# Antibody Variants Against an ATP-Cone Domain-Containing Protein

The target was an ATP-cone domain-containing protein: MTLVVKRKGRKEAFDEKKLYASIFAACQECGLENEKSEHISEKIVHELNAHLKDRHEVNSTEIFGFVIEKLARLNEAVAFMYETHRDLVRS

The starting antibody Fv, numbered sequentially along each chain, was: VH: EVQLLESGGGLVQPGGSLRLSCAASGFTLSDYSVAWVRQAPGKGLEWVSLLADYYDGAYYADSVKGRFTISRDNSKNTLFLQMNRLRVEDTAVYFCVRQDNDGTLGFALWGRGTLVTVSS VL: DIQMTQSPSTLSASVGDRVTMTCRASQTTGRGVAWYQQKPGKAPKLLIYQASNLQSGIPSRFSGSGSGTEFTLTISSLQPDDVATYYCQQFYPYITFGLGTKVEIK

This is the structural model for those sequences.
């Protein structure tokens, strides 16, 4: 189980469902269709899980950087939304 | 006491370059998304660029993409805007602004602005 | 690209009047808009965020409403200090401002 180290040092278990929901919400706010939103969200979560495979701990900033980098290659507007609309990411 | 202070504006010829600075005081700049917004004399507001607080993701308005570069030096708590290949239509007062990251989708903190004049 | 249309471009009213101005977006995220007041030679001041939330320190005569693509800023009783240009701003997907509504006193 990978622990996420938050900016202020708090640790919590990595929650891929919460991550998926935040990416999906950013896609929806950009007006993407449900199917494309699911595809992008699934793809990024899958790639992140592979990235974290042997990790015991990861900083939350590394997770968000990974997500933003992947989003920017797939859809720059979604990447902007994800980076600038913190309430979507935290909900 | 929380302040943003722009500097580096001036007169420059078309095709020239200029670097704007925005010094932050009373808060840590890297904890916030920060942006440049400009206003041509007698005109409305236009967003120029934003530097996100997570990964230094840089975003640009189409009118400046490829010519302007936003950056930050955390050791100096200062935001920069490098402006290259300047055009007459870039003439404006340039404001440095901070986006609050608590769900407010607006800019509550503005600098005083610095004037850039692009003229031959 | 989001287009933000503000109307009217100029609004003239008497002290004490209720004034309303509108901002229409070409499309929406459902996140609402921010409203700013700007006086000549000054930086804009945030009044309202996310359509209807009053920013700290702003007089309660200012209010915002709207959803979807249409938003309004209302001043319940116009004061001389309210002479300014007002801008709406949307954060979707990028940042876009309206062209402004200039408020004058008759």

All structures and binding outcomes described here were predicted by computation, not measured.

## Mutant 1

The first change was P to I at light-chain position 93, in CDR-L3. The starting design had no reliable placement on the target, so the proline's contacts were unknown.

Predicted recognition of the target was greatly improved, and the mutant became the parent, the design on which later changes were made. I93 rested against target C30. Isoleucine probably offered a better hydrophobic fit, and removing proline may also have freed the loop backbone.

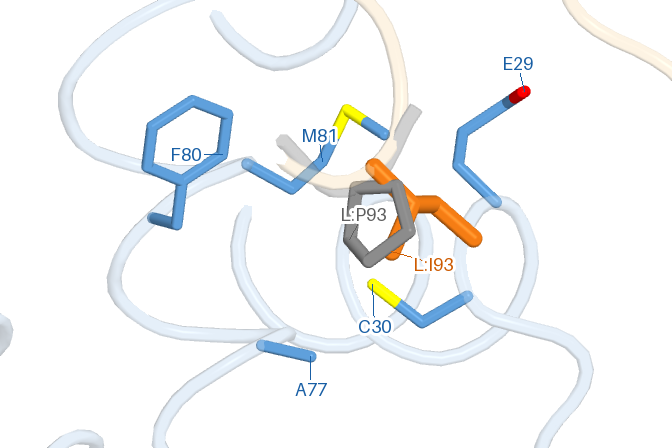
Light-chain P to I at position 93 near target C30, A77 and M81, with the old side chain gray, the new one orange and target residues blue. The close-ups each come from a single predicted structure, whose polar contacts are dashed; only those that persist from model to model count as bonds in the text.

## Mutant 2

This mutant combined A to K at heavy-chain position 52 and G to S at 57, both in CDR-H2, with G to N at light-chain position 32 (CDR-L1) and Y to F at 94 (CDR-L3). A52 had touched target E83, and the G57 backbone had hydrogen-bonded to it. G32 had no persistent contact, while Y94 lay against target A77 and F80 and hydrogen-bonded to E76 and the A77 backbone.

The changes made a far better predicted binder, and all were carried forward. K52 added a hydrogen bond to target T84, S57 bonded to E83, N32 grazed H85, and F94 covered E76, A77 and F80 without hydrogen bonds. New bonds to the target elsewhere accompanied the loss of a salt bridge between heavy-chain D53 and target R86. This comparison could not apportion the credit.

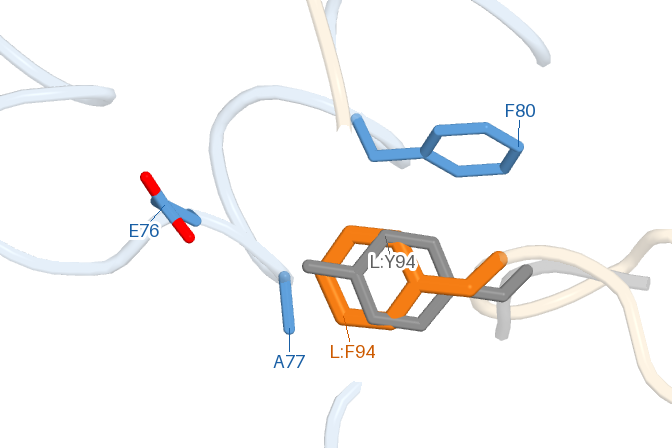
Light-chain Y to F at position 94, with target E76, A77 and F80.

## Mutant 3

The changes were Y to L at heavy-chain positions 55 and 59, in CDR-H2. Y55 had lain across target T61, F64, G65 and I68, bonding to the T61 backbone. Y59 had contacted target A79 and F80 and hydrogen-bonded to their backbones and to E83.

The mutant was severely impaired in predicted binding, and the parent was kept. The binder shifted, L55 only brushed G65, and L59 retained just F80. Leucine apparently could not replace a broad ring tipped with a hydroxyl at one or both sites.

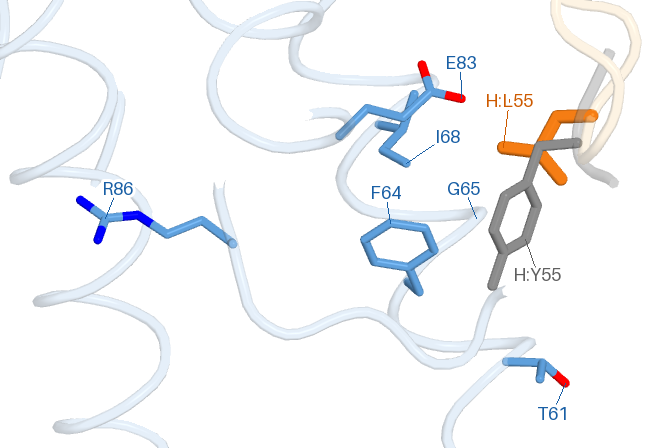
Heavy-chain Y to L at position 55, with target T61, F64, G65 and I68.

## Mutant 4

Here K to A at heavy-chain position 52 accompanied F to Y at light-chain position 91, in CDR-L3. K52 had touched target E83 and bonded to T84, and the F91 backbone had bonded to target H85.

According to the model, the pair sharply decreased binding, and it was discarded. Y91 kept its backbone bond, but A52 lost T84. Heavy-chain Y55 and Y59 also lost bonds to the target backbone, although the salt bridge to R86 returned. Removing lysine may have unsettled CDR-H2.

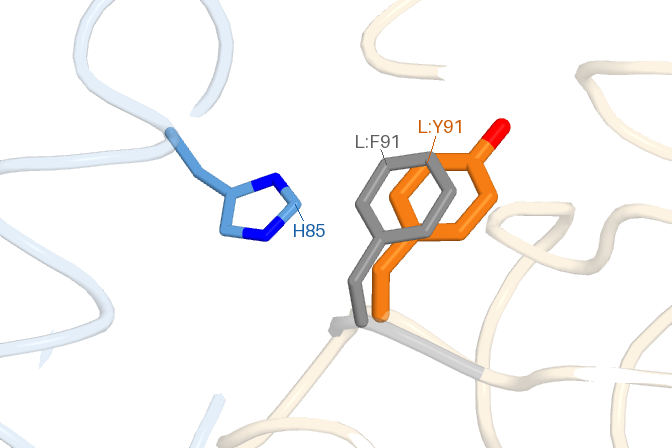
Light-chain F to Y at position 91, with target H85.

## Mutant 5

The single change was Y to N at heavy-chain position 59, where the tyrosine had engaged target A79, F80 and E83.

It rendered the binder less potent in the prediction and was not retained. N59 scarcely reached F80 and made none of the former hydrogen bonds. Asparagine, though polar, was probably too short to reach the same partners.

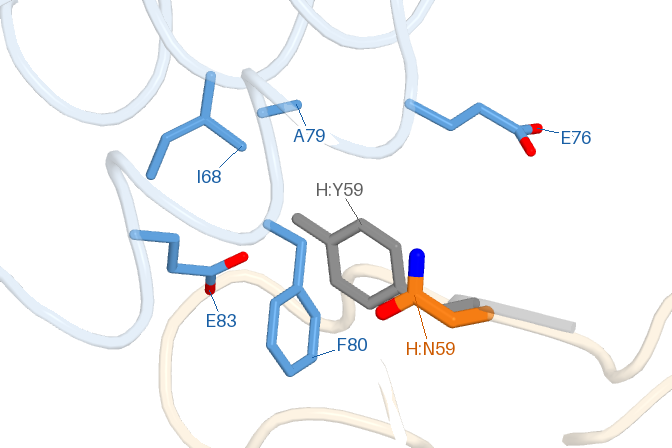
Heavy-chain Y to N at position 59, with target A79, F80 and E83.

## Mutant 6

The change was F to M at light-chain position 91, whose backbone had hydrogen-bonded to target H85.

This mutant was predicted to bind about as tightly as the parent, which stayed in place. M91 preserved the bond and added contact with target F80, to no evident benefit. A bond made through the backbone plausibly allowed some freedom in the side chain.

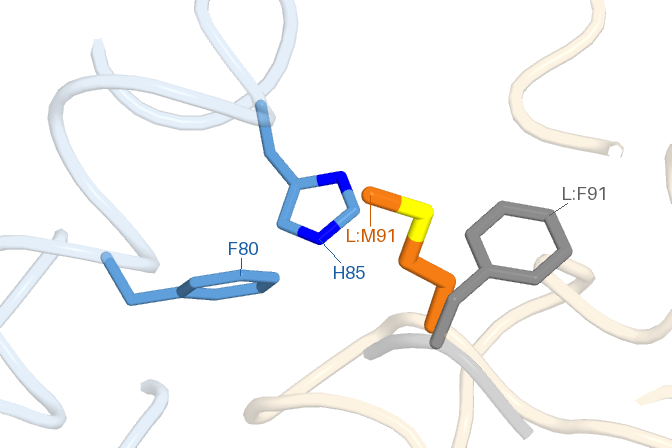
Light-chain F to M at position 91, with target F80 and H85.

## Mutant 7

This mutant paired F to Y at light-chain position 91 with Y to H at 92. Both old residues had bonded to target H85 through their backbones. Y92 had also hydrogen-bonded to target E29 and touched M81, H85 and L88.

Predicted recognition was improved, and the mutant became the parent. Y91 now leaned against H85. The smaller H92 gave up packing against H85 and L88 but kept M81 and both hydrogen bonds. The two rings may have shared the space around H85 better, although neither change was tested alone.

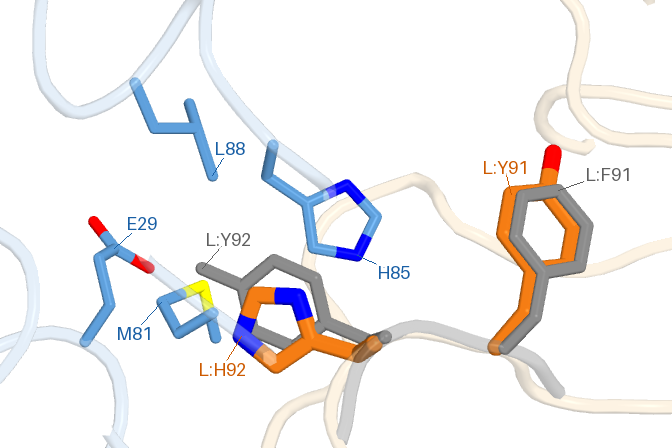
Light-chain F to Y at position 91 and Y to H at 92, with target E29, M81, H85 and L88.

## Mutant 8

The heavy-chain changes were L to I at position 50 and Y to S at 59; the light-chain changes were Y to H at 91 and F to N at 94. L50 had grazed target F80, Y59 had engaged F80 and E83, Y91 had contacted H85, and F94 had covered E76, A77 and F80.

The set made a far poorer predicted binder and was dropped. The model could no longer place the antibody reliably. Replacing both rings beside F80 with small polar groups was a likely contributor.

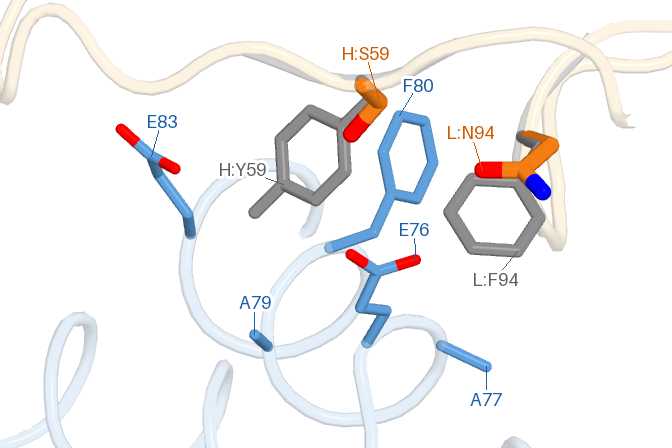
Heavy-chain Y to S at position 59 and light-chain F to N at 94, laid onto the parent's pose near target E76, F80 and E83.

## Mutant 9

This mutant carried Y to F at heavy-chain position 59 and L to G at 105 (CDR-H3), with Y to H at light-chain position 91 and F to Y at 94. Y59 had bonded to target F80 and E83, L105 had brushed T84 and H85, Y91 had lain against H85, and F94 against E76, A77 and F80.

Predicted binding was impaired, so the parent remained. F59 touched E76 and F80 but, lacking a hydroxyl, made no hydrogen bonds. G105 lost contact, H91 kept only its backbone bond, and Y94 bonded to the A77 backbone while leaving E76. That new bond apparently did not offset the losses.

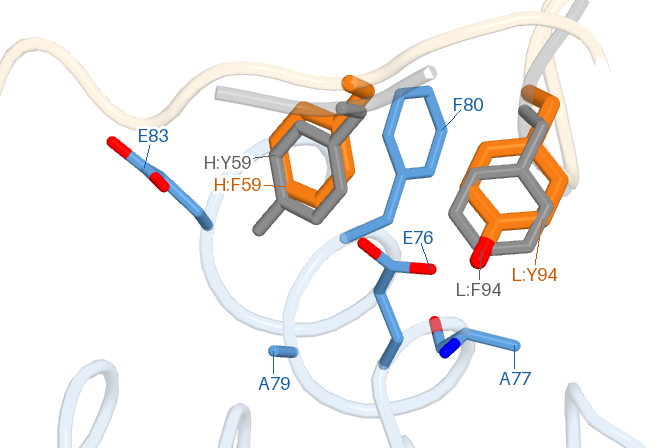
Heavy-chain Y to F at position 59 and light-chain F to Y at 94, with target E76, A77, F80 and E83.

## Mutant 10

The changes were S to A at heavy-chain position 57 and, in the light chain, Y to W at 91, I to L at 93 and F to M at 94. S57 had bonded to target E83 and Y91 to H85. I93 had touched C30 and A77, and F94 had touched E76, A77 and F80.

In the model, these changes greatly decreased binding, and none was kept. A57 lost its hydrogen bond, as did W91, which rested against T84 and H85. L93 exchanged C30 for M81, and M94 lost A77. Hydrophobic character alone seemed insufficient without the original shapes and bonds.

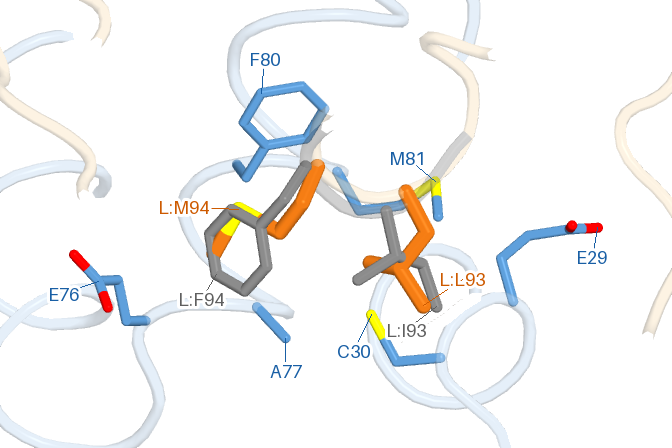
Light-chain I to L at position 93 and F to M at 94, with target C30, A77, F80 and M81.

## Mutant 11

Here D to K at heavy-chain position 53 and L to E at 105 joined H to Y at light-chain position 92 and I to L at 93. D53 had grazed target E83, and L105 had grazed T84 and H85. H92 had engaged E29, M81 and H85, and I93 had touched C30 and A77.

The changes rendered the binder much less potent in the prediction and were discarded. Neither new charge found a lasting partner. Y92 preserved the histidine's contacts, but L93 again traded C30 for M81, and heavy-chain Y54 and Y55 lost interactions with target T61. The cost could not be assigned to one change.

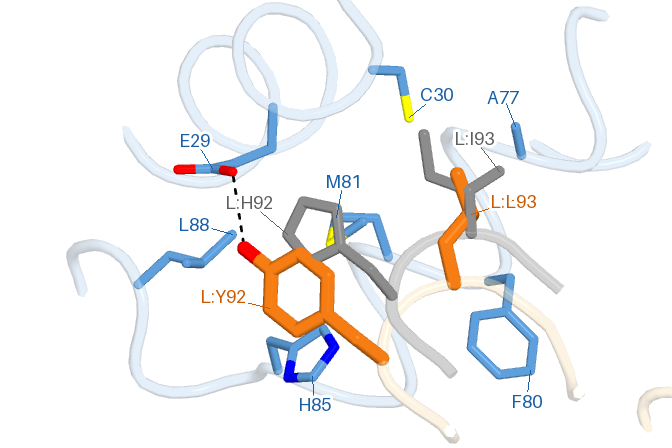
Light-chain H to Y at position 92 and I to L at 93, with target E29, C30, M81 and H85.

## Mutant 12

The changes were Y to E at heavy-chain position 59 and F to R at light-chain position 94. Both rings had lain against target F80, with Y59 also bonding to E83 and F94 also covering E76 and A77.

This mutant was predicted to bind far less tightly than the parent and was set aside. No dependable binding arrangement emerged. Charged groups probably suited the hydrophobic patch poorly, and E59 may have been repelled by target E76 and E83.

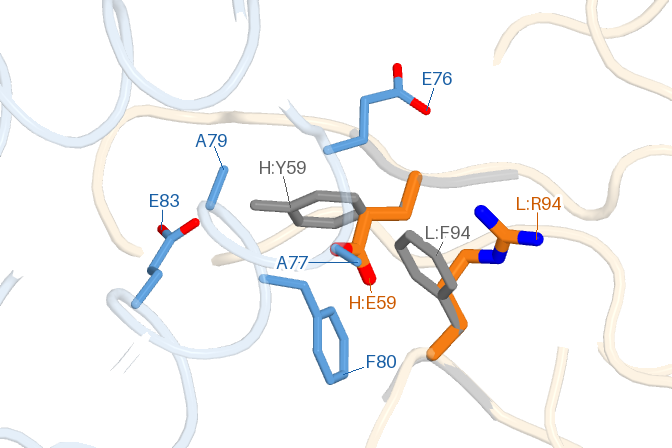
Heavy-chain Y to E at position 59 and light-chain F to R at 94, laid onto the parent's pose near target E76, F80 and E83.

## Mutant 13

This mutant combined D to N at heavy-chain position 53, Y to N at 54 and S to A at 57 with F to Y at light-chain position 94. D53 had brushed target E83, Y54 had touched T61, S57 had bonded to E83, and F94 had covered E76, A77 and F80.

Predicted recognition was much poorer, leaving the parent in place. Neither asparagine held a contact, and A57 only grazed E83. Y94 added bonds to E76 and the A77 backbone, while neighboring I93 lost A77. The weakened CDR-H2 contacts may have outweighed the new bonds.

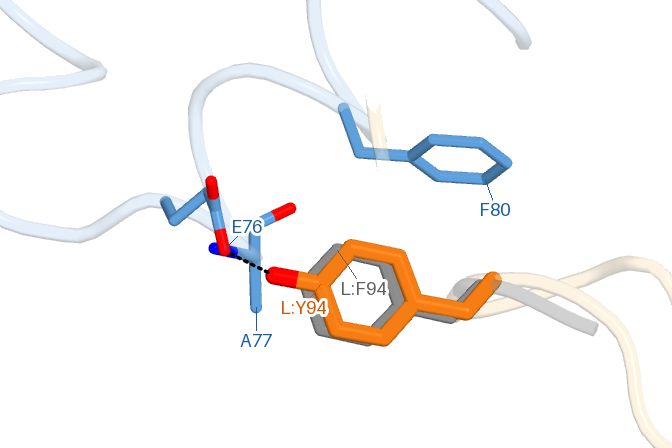
Light-chain F to Y at position 94, with target E76, A77 and F80.

## Mutant 14

The sole change was K to A at heavy-chain position 52, where lysine had touched target E83 and bonded to T84.

It made a poorer predicted binder, so K52 was kept. A52 still touched E83 but lost T84. Despite some new contacts, heavy-chain Y59 lost its bond to target F80, and light-chain H92 its bond to H85. Lysine thus seemed to help position the wider interface.

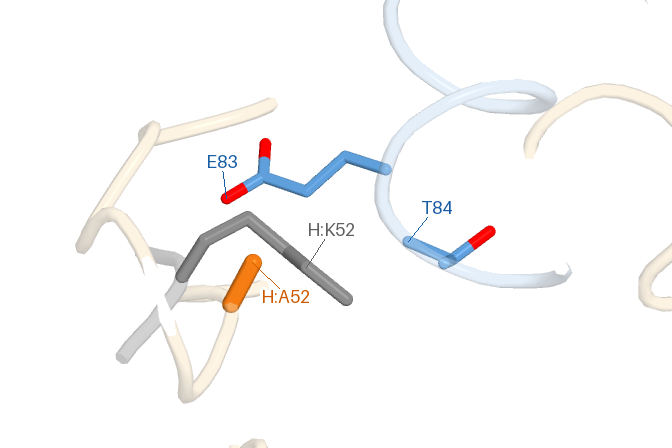
Heavy-chain K to A at position 52, with target E83 and T84.

## Mutant 15

The change was S to G at heavy-chain position 57, where serine had hydrogen-bonded to target E83.

The mutant was impaired in predicted binding, and S57 was retained. G57 made only slight contact with E83, and heavy-chain Y54 lost target T61. Glycine removed the hydroxyl and may also have loosened the loop.

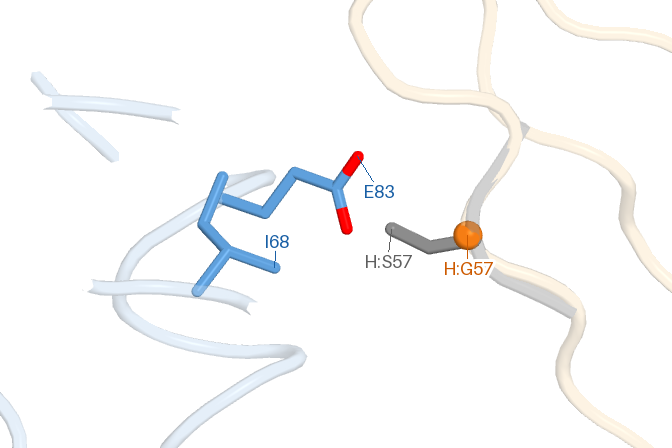
Heavy-chain S to G at position 57, with target I68 and E83.

## What the target favored

The best design was mutant 7, which had a confidently modelled interface and far better predicted binding than the start: VH: EVQLLESGGGLVQPGGSLRLSCAASGFTLSDYSVAWVRQAPGKGLEWVSLLKDYYDSAYYADSVKGRFTISRDNSKNTLFLQMNRLRVEDTAVYFCVRQDNDGTLGFALWGRGTLVTVSS VL: DIQMTQSPSTLSASVGDRVTMTCRASQTTGRNVAWYQQKPGKAPKLLIYQASNLQSGIPSRFSGSGSGTEFTLTISSLQPDDVATYYCQQYHIFITFGLGTKVEIK

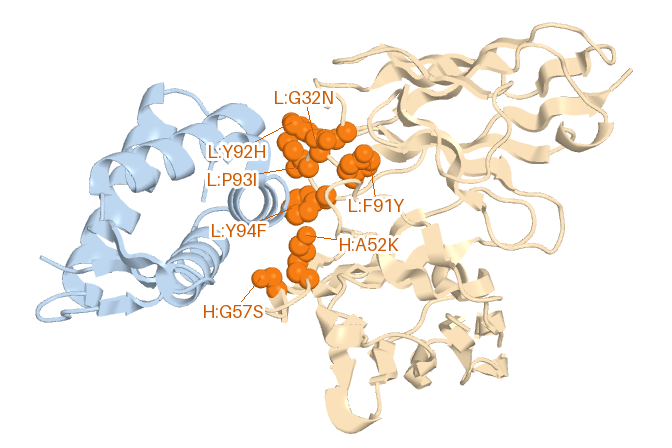
The final complex, with the target pale blue, the binder pale orange and side chains differing from the start as orange spheres.

The predictions favored aromatic rings around target F80, supplied by heavy-chain Y59 and light-chain F94, and hydrogen-bond donors toward E83 and T84, supplied by heavy-chain K52, S57 and Y59. Single changes supported each of those three heavy-chain residues, as well as light-chain I93, whose branched hydrophobic side chain lay against target C30 and A77.

Other preferences were less firmly separated. Heavy-chain Y54 and Y55 covered the target helix from T61 to I68, and framework K65 formed a salt bridge with target E76. Light-chain N32, Y91 and H92 gathered around target H85, with H92 also bonding to E29.

The predictions argued against shortening heavy-chain residues 52, 57 or 59 and, from combined changes only, against small polar or charged replacements for the rings beside F80. They favored preserving this fit of rings and hydrogen bonds, since an added contact did not by itself improve predicted binding.